The starting design was a 68-residue minibinder that lay with its first and third helices against the protein component of ribonuclease P from the Parcubacteria group.

Target sequence: MLKKTLRLSRADLDAFFRKRSKFAAGKLVSARFAENNLKYSRFAFVASFEDKQKKKGRAVLRNLLRRRISEIIRIMSENVKAGLDIVFFIKLKNQKAPAHEDLKEDILYVLSKSHLSRSIL

Starting binder: QDEEFGRELYEFLKYLFDYFPKSLKKIFEDIVKRYGLPESGNFSEEALEALSKLSRSFARYLLKENEQ

Predicted starting complex, target first:
């Protein structure tokens, strides 16, 4: 799991949304990001639910996504540029978790497209 | 500079439009119509302020949804 110091708090997120940021989108995942003046990057994950009426199981789904995305970022963190606050937005069209490999591929795509990755891979 | 930021705000909002609550969908549609976005390129200070306000409102909505 990601270390606590690498996570954006609610206060950090409130500040993040008051300042200018950049945006990049994939199919399932998009990111907003901005410089943070730290020696490391910080992350947050926000789920977007299409069906406004269906609220059952959202907490379980959010926790599953948080675990999967945190693991993906932990594995890839050496390849993410330092000094950025990065907020991922995940689309949940059918209120279902996307396949892990699809999520991983889309995160990689967004990081590469945004020039946030240190490697071309 | 302001145009690039405006375009990125527009793209963020467009990307998540189907996930907006109904009230925010209407606000976005009204902004787009008023300023002819994105085709007009009119990312004036007024348009940027409107997009920024909407962006913060939607972010607050999403953060609240994720606390449940």
């Amino acid at each position: 799991m990601l270390k606590k110091t690498l996570r954006l708090s609610r206060a950090d997120l409130d500040a993040f949304f008051r300042k200018r940021s950049k945006f990049a989108a994939g199919k399932l995942v998009s990111a907003r990001f901005a410089e943070n003046n730290l020696k490391y990057s910080r992350f947050a994950f926000v789920a977007s639910f299409e069906d406004k009426q269906k609220k059952k199981g959202r907490a379980v789904l959010r926790n599953l996504l948080r675990r999967r995305i945190s693991e993906i970022i932990r594995i890839m963190s050496e390849n993410v540029k330092a000094g950025l606050d990065i907020v991922f937005f995940i689309k949940l069209k059918n209120q279902k978790a996307p396949a892990h490999e699809d999520l991983k591929e889309d995160i990689l795509y967004v990081l590469s497209k945004s020039h946030l990755s240190r490697s071309i891979l | 500079q302001d145009e690039e930021f405006g375009r990125e705000l527009y793209e963020f909002l467009k990307y998540l439009f189907d996930y907006f609550p109904k009230s925010l969908k209407k606000i976005f549609e009204d902004i787009v119509k008023r300023y002819g976005l994105p085709e007009s390129g009119n990312f004036s200070e007024e348009a940027l302020e409107a997009l920024s306000k909407l962006s913060r409102s939607f972010a607050r909505y999403l953060l609240k949804e994720n606390e449940q």

Every structure and binding outcome described here was computed, not measured.

Binder helix 1 ran across the target's strands, setting F12, Y15, L16 and Y19 against a surface that included target F23, S48, F89 and K91. On binder helix 3, A59 and L63 met the helical target residue F17, while L62 and N66 rested on target V46. Acidic residues near both ends of the binder paired with target lysines and arginines.

Each mutant was compared with the parent sequence, meaning the best design up to that point. Residues below belong to the binder unless marked as the target's.

## Mutant 1: P21D and L63Y

Loop residue P21 only grazed target K52, whereas L63 lay against target R10, L13 and F17. The pair of edits was predicted to be strongly deleterious. D21 hydrogen-bonded to target S48, and Y63 gave up target F17 while bonding to the backbone of target D14. Contacts along helix 1 shifted too. Tyrosine may have been too bulky for the leucine's site, though either edit could have been responsible.

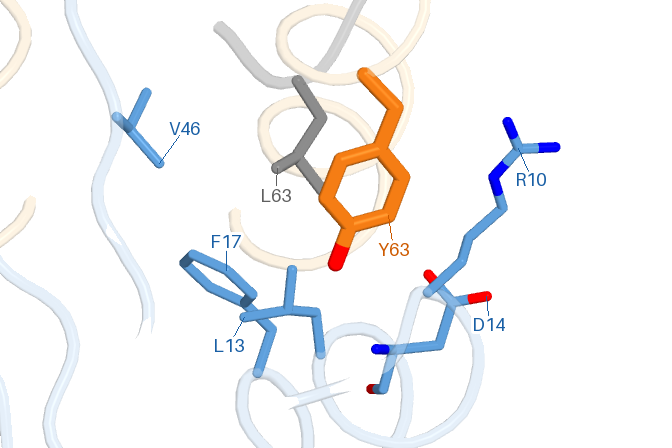
L63Y near target R10, L13, D14 and F17, with the old side chain gray, the new one orange and target residues blue. In every panel, a dashed line is a polar contact in that particular model; the text follows the consensus of the predictions, so the two can differ.

## Mutant 2: E4S and N66V

E4 in helix 1 formed a salt bridge with target K22. N66 touched target V46, A47 and R62 and hydrogen-bonded to that alanine's backbone. This mutant was predicted to be severely deleterious. It could not be placed reliably on the target, so its contacts were unknown. Valine, nonpolar and β-branched, plausibly suited a helix end beside an arginine poorly.

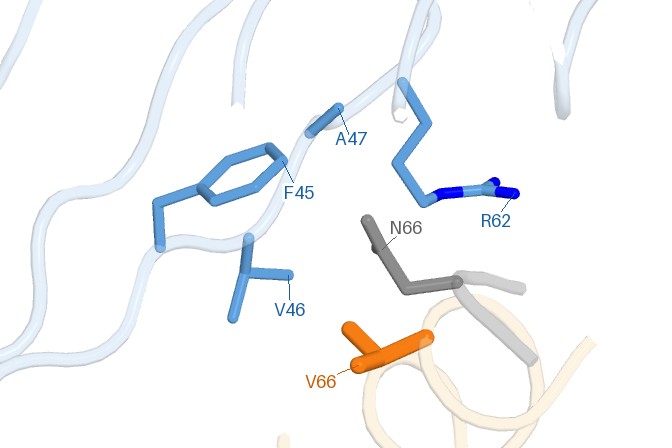
N66V with target F45, V46, A47 and R62.

## Mutant 3: Q1R and E4F

The N-terminal Q1 brushed target R20, and E4 paired with target K22. Changing both was predicted to be deleterious. R1 remained marginal and F4 found no stable partner. Making the binder more positive beside basic target residues may have carried a cost.

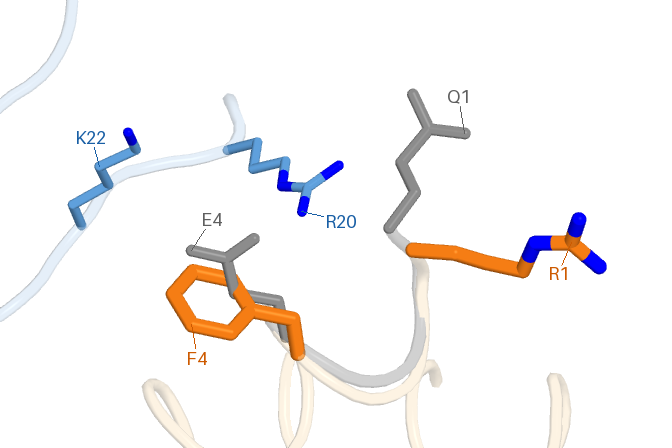
Q1R and E4F with target R20 and K22.

## Mutant 4: E8D and Y15F

In helix 1, E8 touched target K22 and bonded to the backbone of target F23. Y15 lay among target F23, A25, G26, S30 and K91, hydrogen-bonding to the target backbone at G26 and V29. Together the edits were predicted to be beneficial, and both entered the parent sequence.

D8 kept the glutamate's interactions and added packing against target F23. F15 lost the hydroxyl's bonds and the contact with target G26, but reached target K27, L28 and V29. A plain ring may have settled better into this patch, although the gain could not be assigned to one edit.

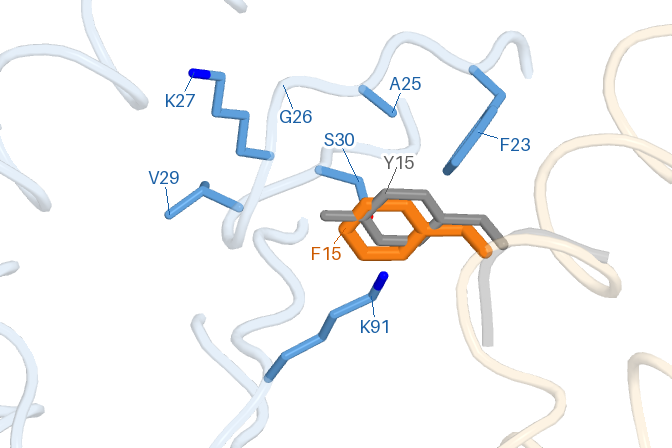
Y15F among target F23, A25, G26, K27, V29, S30 and K91.

## Mutant 5: F5W and F15E

F5 in helix 1 leaned on target R20, and F15 filled the patch between target F23 and K91. The outcome was predicted to be neutral, so the parent sequence stayed. W5 still met target R20. E15 retained packing only with target F23 and A25 but formed a salt bridge to target K91, which perhaps compensated for the missing ring.

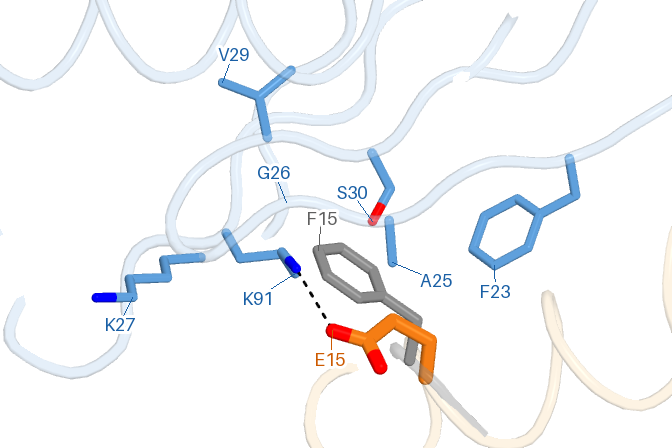
F15E with target F23, A25, V29 and K91.

## Mutant 6: F5Y and Y19V

F5 contacted target R20, while Y19, at the end of helix 1, spanned target S48, F49, E50 and K91. The combination was predicted to be deleterious. Y5 preserved its contact, but V19 fell short of target K91, which gained a salt bridge with binder D18. Reduced reach at position 19 seemed the likelier cause.

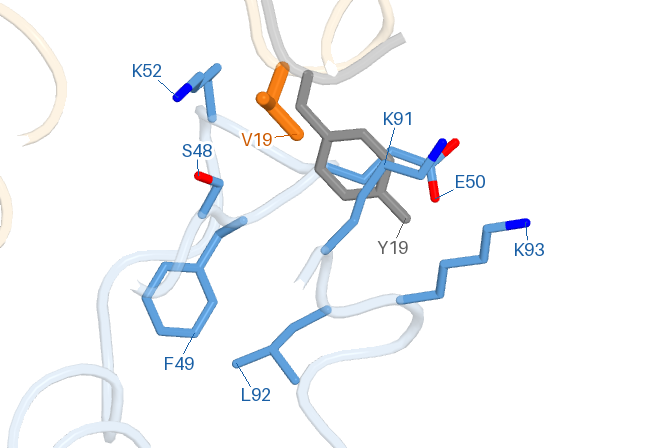
Y19V with target S48, F49, E50, K52 and K91.

## Mutant 7: E4D and E67A

By now E4 only skimmed target K22, while E67 in the tail formed a salt bridge with target R10. These edits were predicted to be neutral and were not kept. Neither new residue held a lasting contact, suggesting that this peripheral salt bridge contributed little.

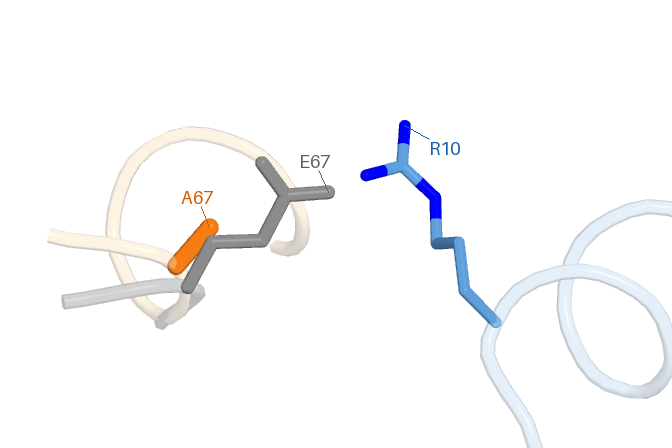
E67A with target R10.

## Mutant 8: F12Y and L63E

F12 sat among target F23, R32 and F89, and L63 against target R10, L13 and F17. The effect was predicted to be strongly deleterious. No trustworthy binding arrangement emerged, so contacts could not explain it. Adding polarity at two largely hydrophobic sites may have undermined the grip of both helices.

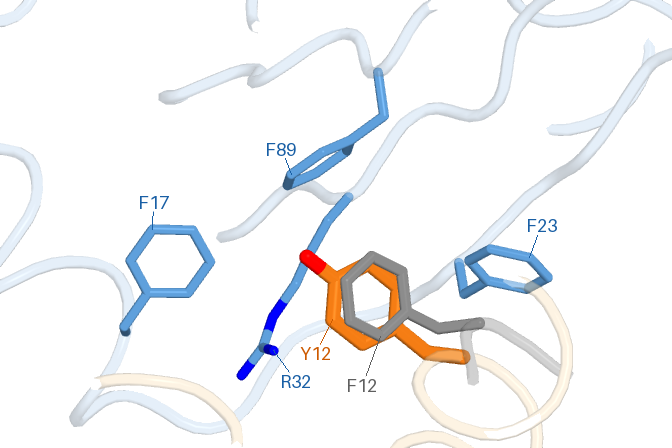
F12Y with target F17, F23, R32 and F89.

## Mutant 9: D8I and F15M

D8 touched target K22 and F23, bonding to the latter's backbone, and F15 contacted a broad patch nearby. Replacing them was predicted to be highly deleterious. I8 kept only packing with target F23, and M15 only target A25. Binder E11, L16 and L63 each lost a partner as well. Isoleucine's side chain cannot hydrogen-bond, and methionine offered neither a ring nor a compensating charge, so helix 1 probably loosened at two points.

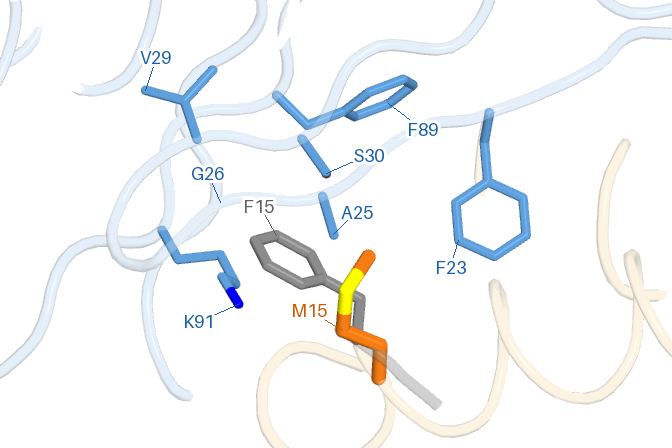
F15M with target F23, A25, S30, F89 and K91.

## Mutant 10: E4I and L63A

E4 hardly reached target K22, whereas L63 covered target R10, L13 and F17. This mutant was predicted to be strongly deleterious. The binder sat differently, with I4 against target R18, K19 and R20 and a backbone hydrogen bond to the first of these. A63 touched only target R10. Removing the leucine's bulk may have freed helix 3 to move.

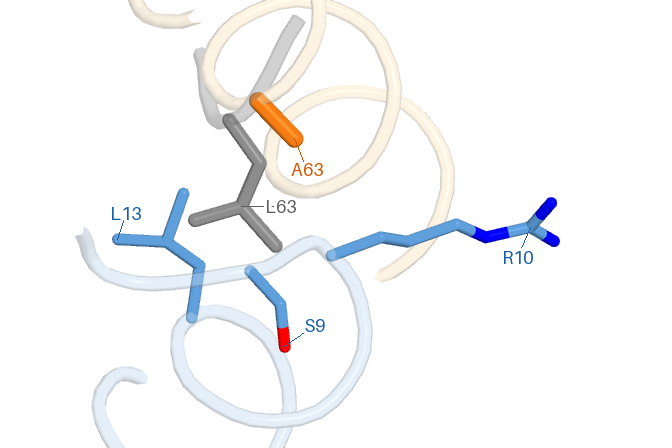
L63A with target S9, R10 and L13, the old binder overlaid on the new pose.

## Mutant 11: D8E and E67D

D8 engaged target K22 and F23, and E67 paired with target R10. Exchanging the two acids was predicted to be deleterious. D67 kept the salt bridge, but E8 lost both packing and hydrogen bonding with target F23. This suggested that the shorter acid fitted position 8 better, at least alongside F15.

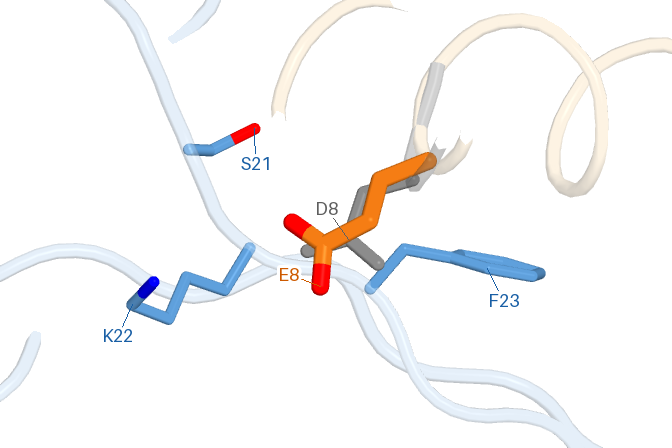
D8E with target S21, K22 and F23.

## Mutant 12: E4I and F12Y

E4 lay at the fringe near target K22, and F12 nestled among target F23, R32 and F89. The result was predicted to be severely deleterious. I4 made no consistent contact and Y12 kept all three neighbors, so the contacts offered little explanation. One possibility was the cost of burying a hydroxyl without a hydrogen-bond partner.

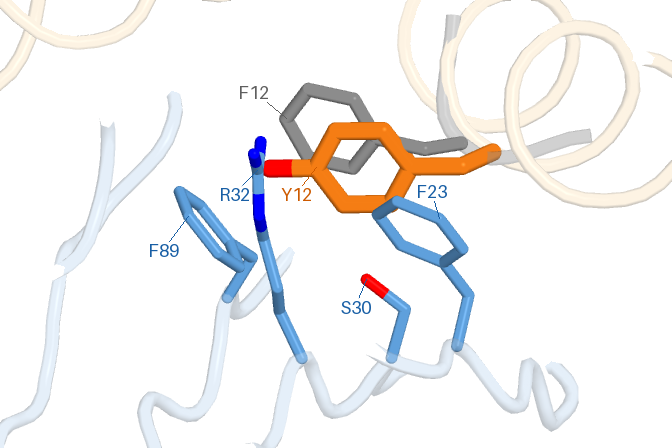
F12Y with target F23, S30, R32 and F89.

## Mutant 13: F20M and A59V

F20, in the loop after helix 1, made glancing contact with target K52, and A59 faced target F17. The pair was predicted to be beneficial and joined the parent sequence. M20 stayed marginal and V59 still met target F17, while R56 lost that partner and L63 lost target L13. Valine may have covered the target's aromatic ring more fully, but the contacts showed no clear gain and neither edit was tested alone.

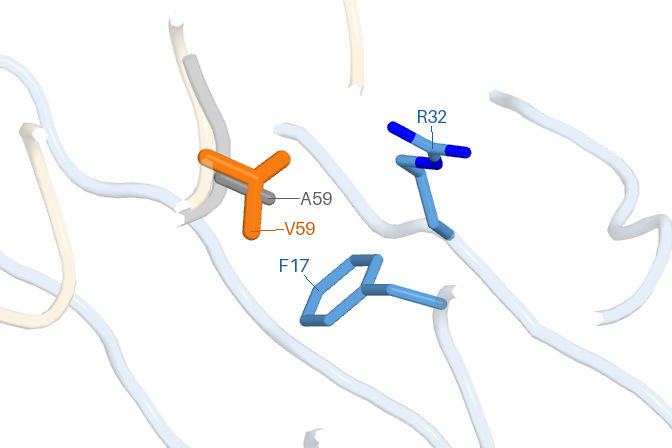
A59V with target F17 and R32.

## Mutant 14: E11F and N66D

E11 in helix 1 rested on target F23, and N66 engaged target V46, A47 and R62. The change was predicted to be neutral and was not carried forward. F11 kept the same neighbor, D66 traded its packing and hydrogen bond for a salt bridge with target R62, and Y61 lost its bond to target K52. The new charge pair may have balanced those losses.

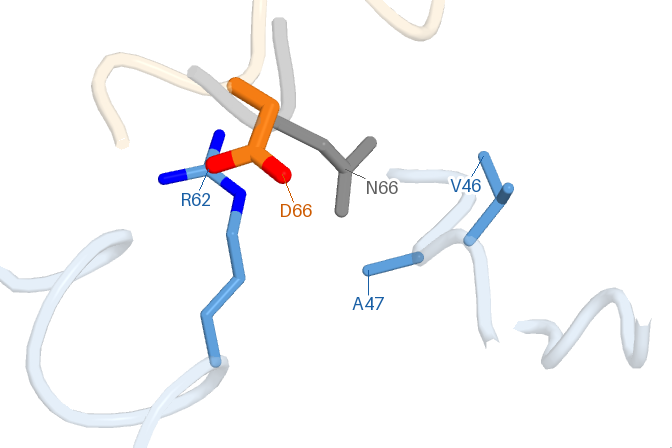
N66D with target V46, A47 and R62.

## Mutant 15: E11N and L16H

E11 touched target F23, and L16 lay across target F89 and K91. This mutant was predicted to be neutral, leaving the parent sequence unchanged. N11 held on to target F23, and H16 to target F89 alone. Both positions apparently tolerated different chemistry while those aromatic contacts persisted.

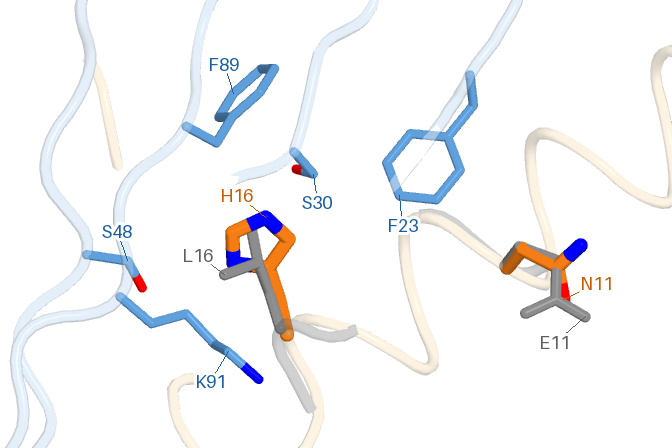
L16H and E11N with target F23, F89 and K91.

## Mutant 16: E4V and Y19R

E4 scarcely met target K22, while Y19 stretched over target S48, F49, E50 and K91. The edits were predicted to be neutral and were not adopted. V4 had no regular partner. R19 lay against target S48, E50 and K91 and hydrogen-bonded to the target backbone at S48 and L92, while D8 regained its bond to target F23. Arginine's length and polar tip probably let it stand in for tyrosine.

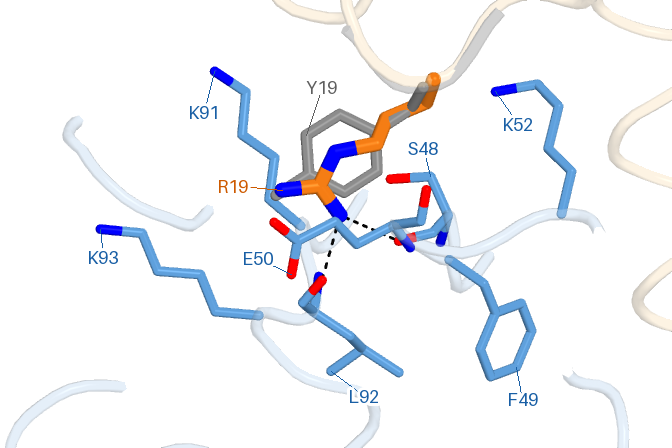
Y19R with target S48, E50, K91 and L92.

## The best design and what the target wants

The best design was mutant 13, carrying E8D, Y15F, F20M and A59V. It was predicted to improve on the start, and its interface was modelled with confidence.

Final binder: QDEEFGRDLYEFLKFLFDYMPKSLKKIFEDIVKRYGLPESGNFSEEALEALSKLSRSFVRYLLKENEQ

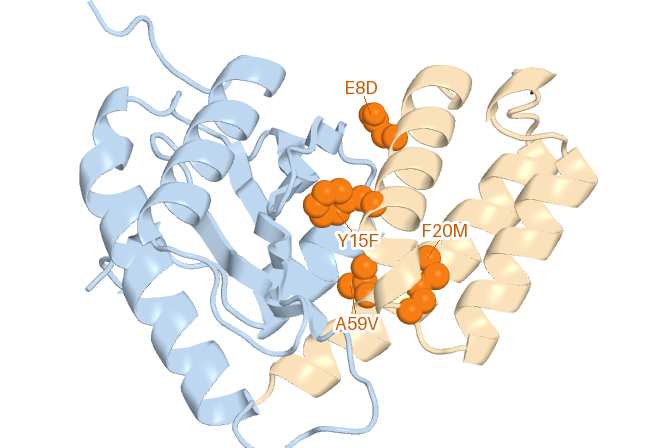
The final complex, with the target pale blue, the binder pale orange and side chains that differ from the start as orange spheres.

Because edits came in pairs, preferences at single positions remained inferences. On helix 1, the predictions favored aspartate at 8 beside target K22 and F23, and phenylalanine at 12 and 15 over the target's strands, although glutamate at 15 was tolerated when paired with target K91. Position 19 suited a side chain long enough to reach that lysine, such as tyrosine or arginine.

On helix 3, they favored valine at 59 against target F17, leucine at 63 by target R10, and asparagine or aspartate at 66 near target R62. L62 also sat in the interface but was never varied. Positions 11, 16 and 67 appeared more forgiving.

The predictions argued against tyrosine at 12, valine at 19 or 66, tyrosine, glutamate or alanine at 63, and isoleucine at 8 combined with methionine at 15. Lost packing at the main sites seemed best tolerated when the new side chain supplied a salt bridge or hydrogen bonds suited to its neighbors.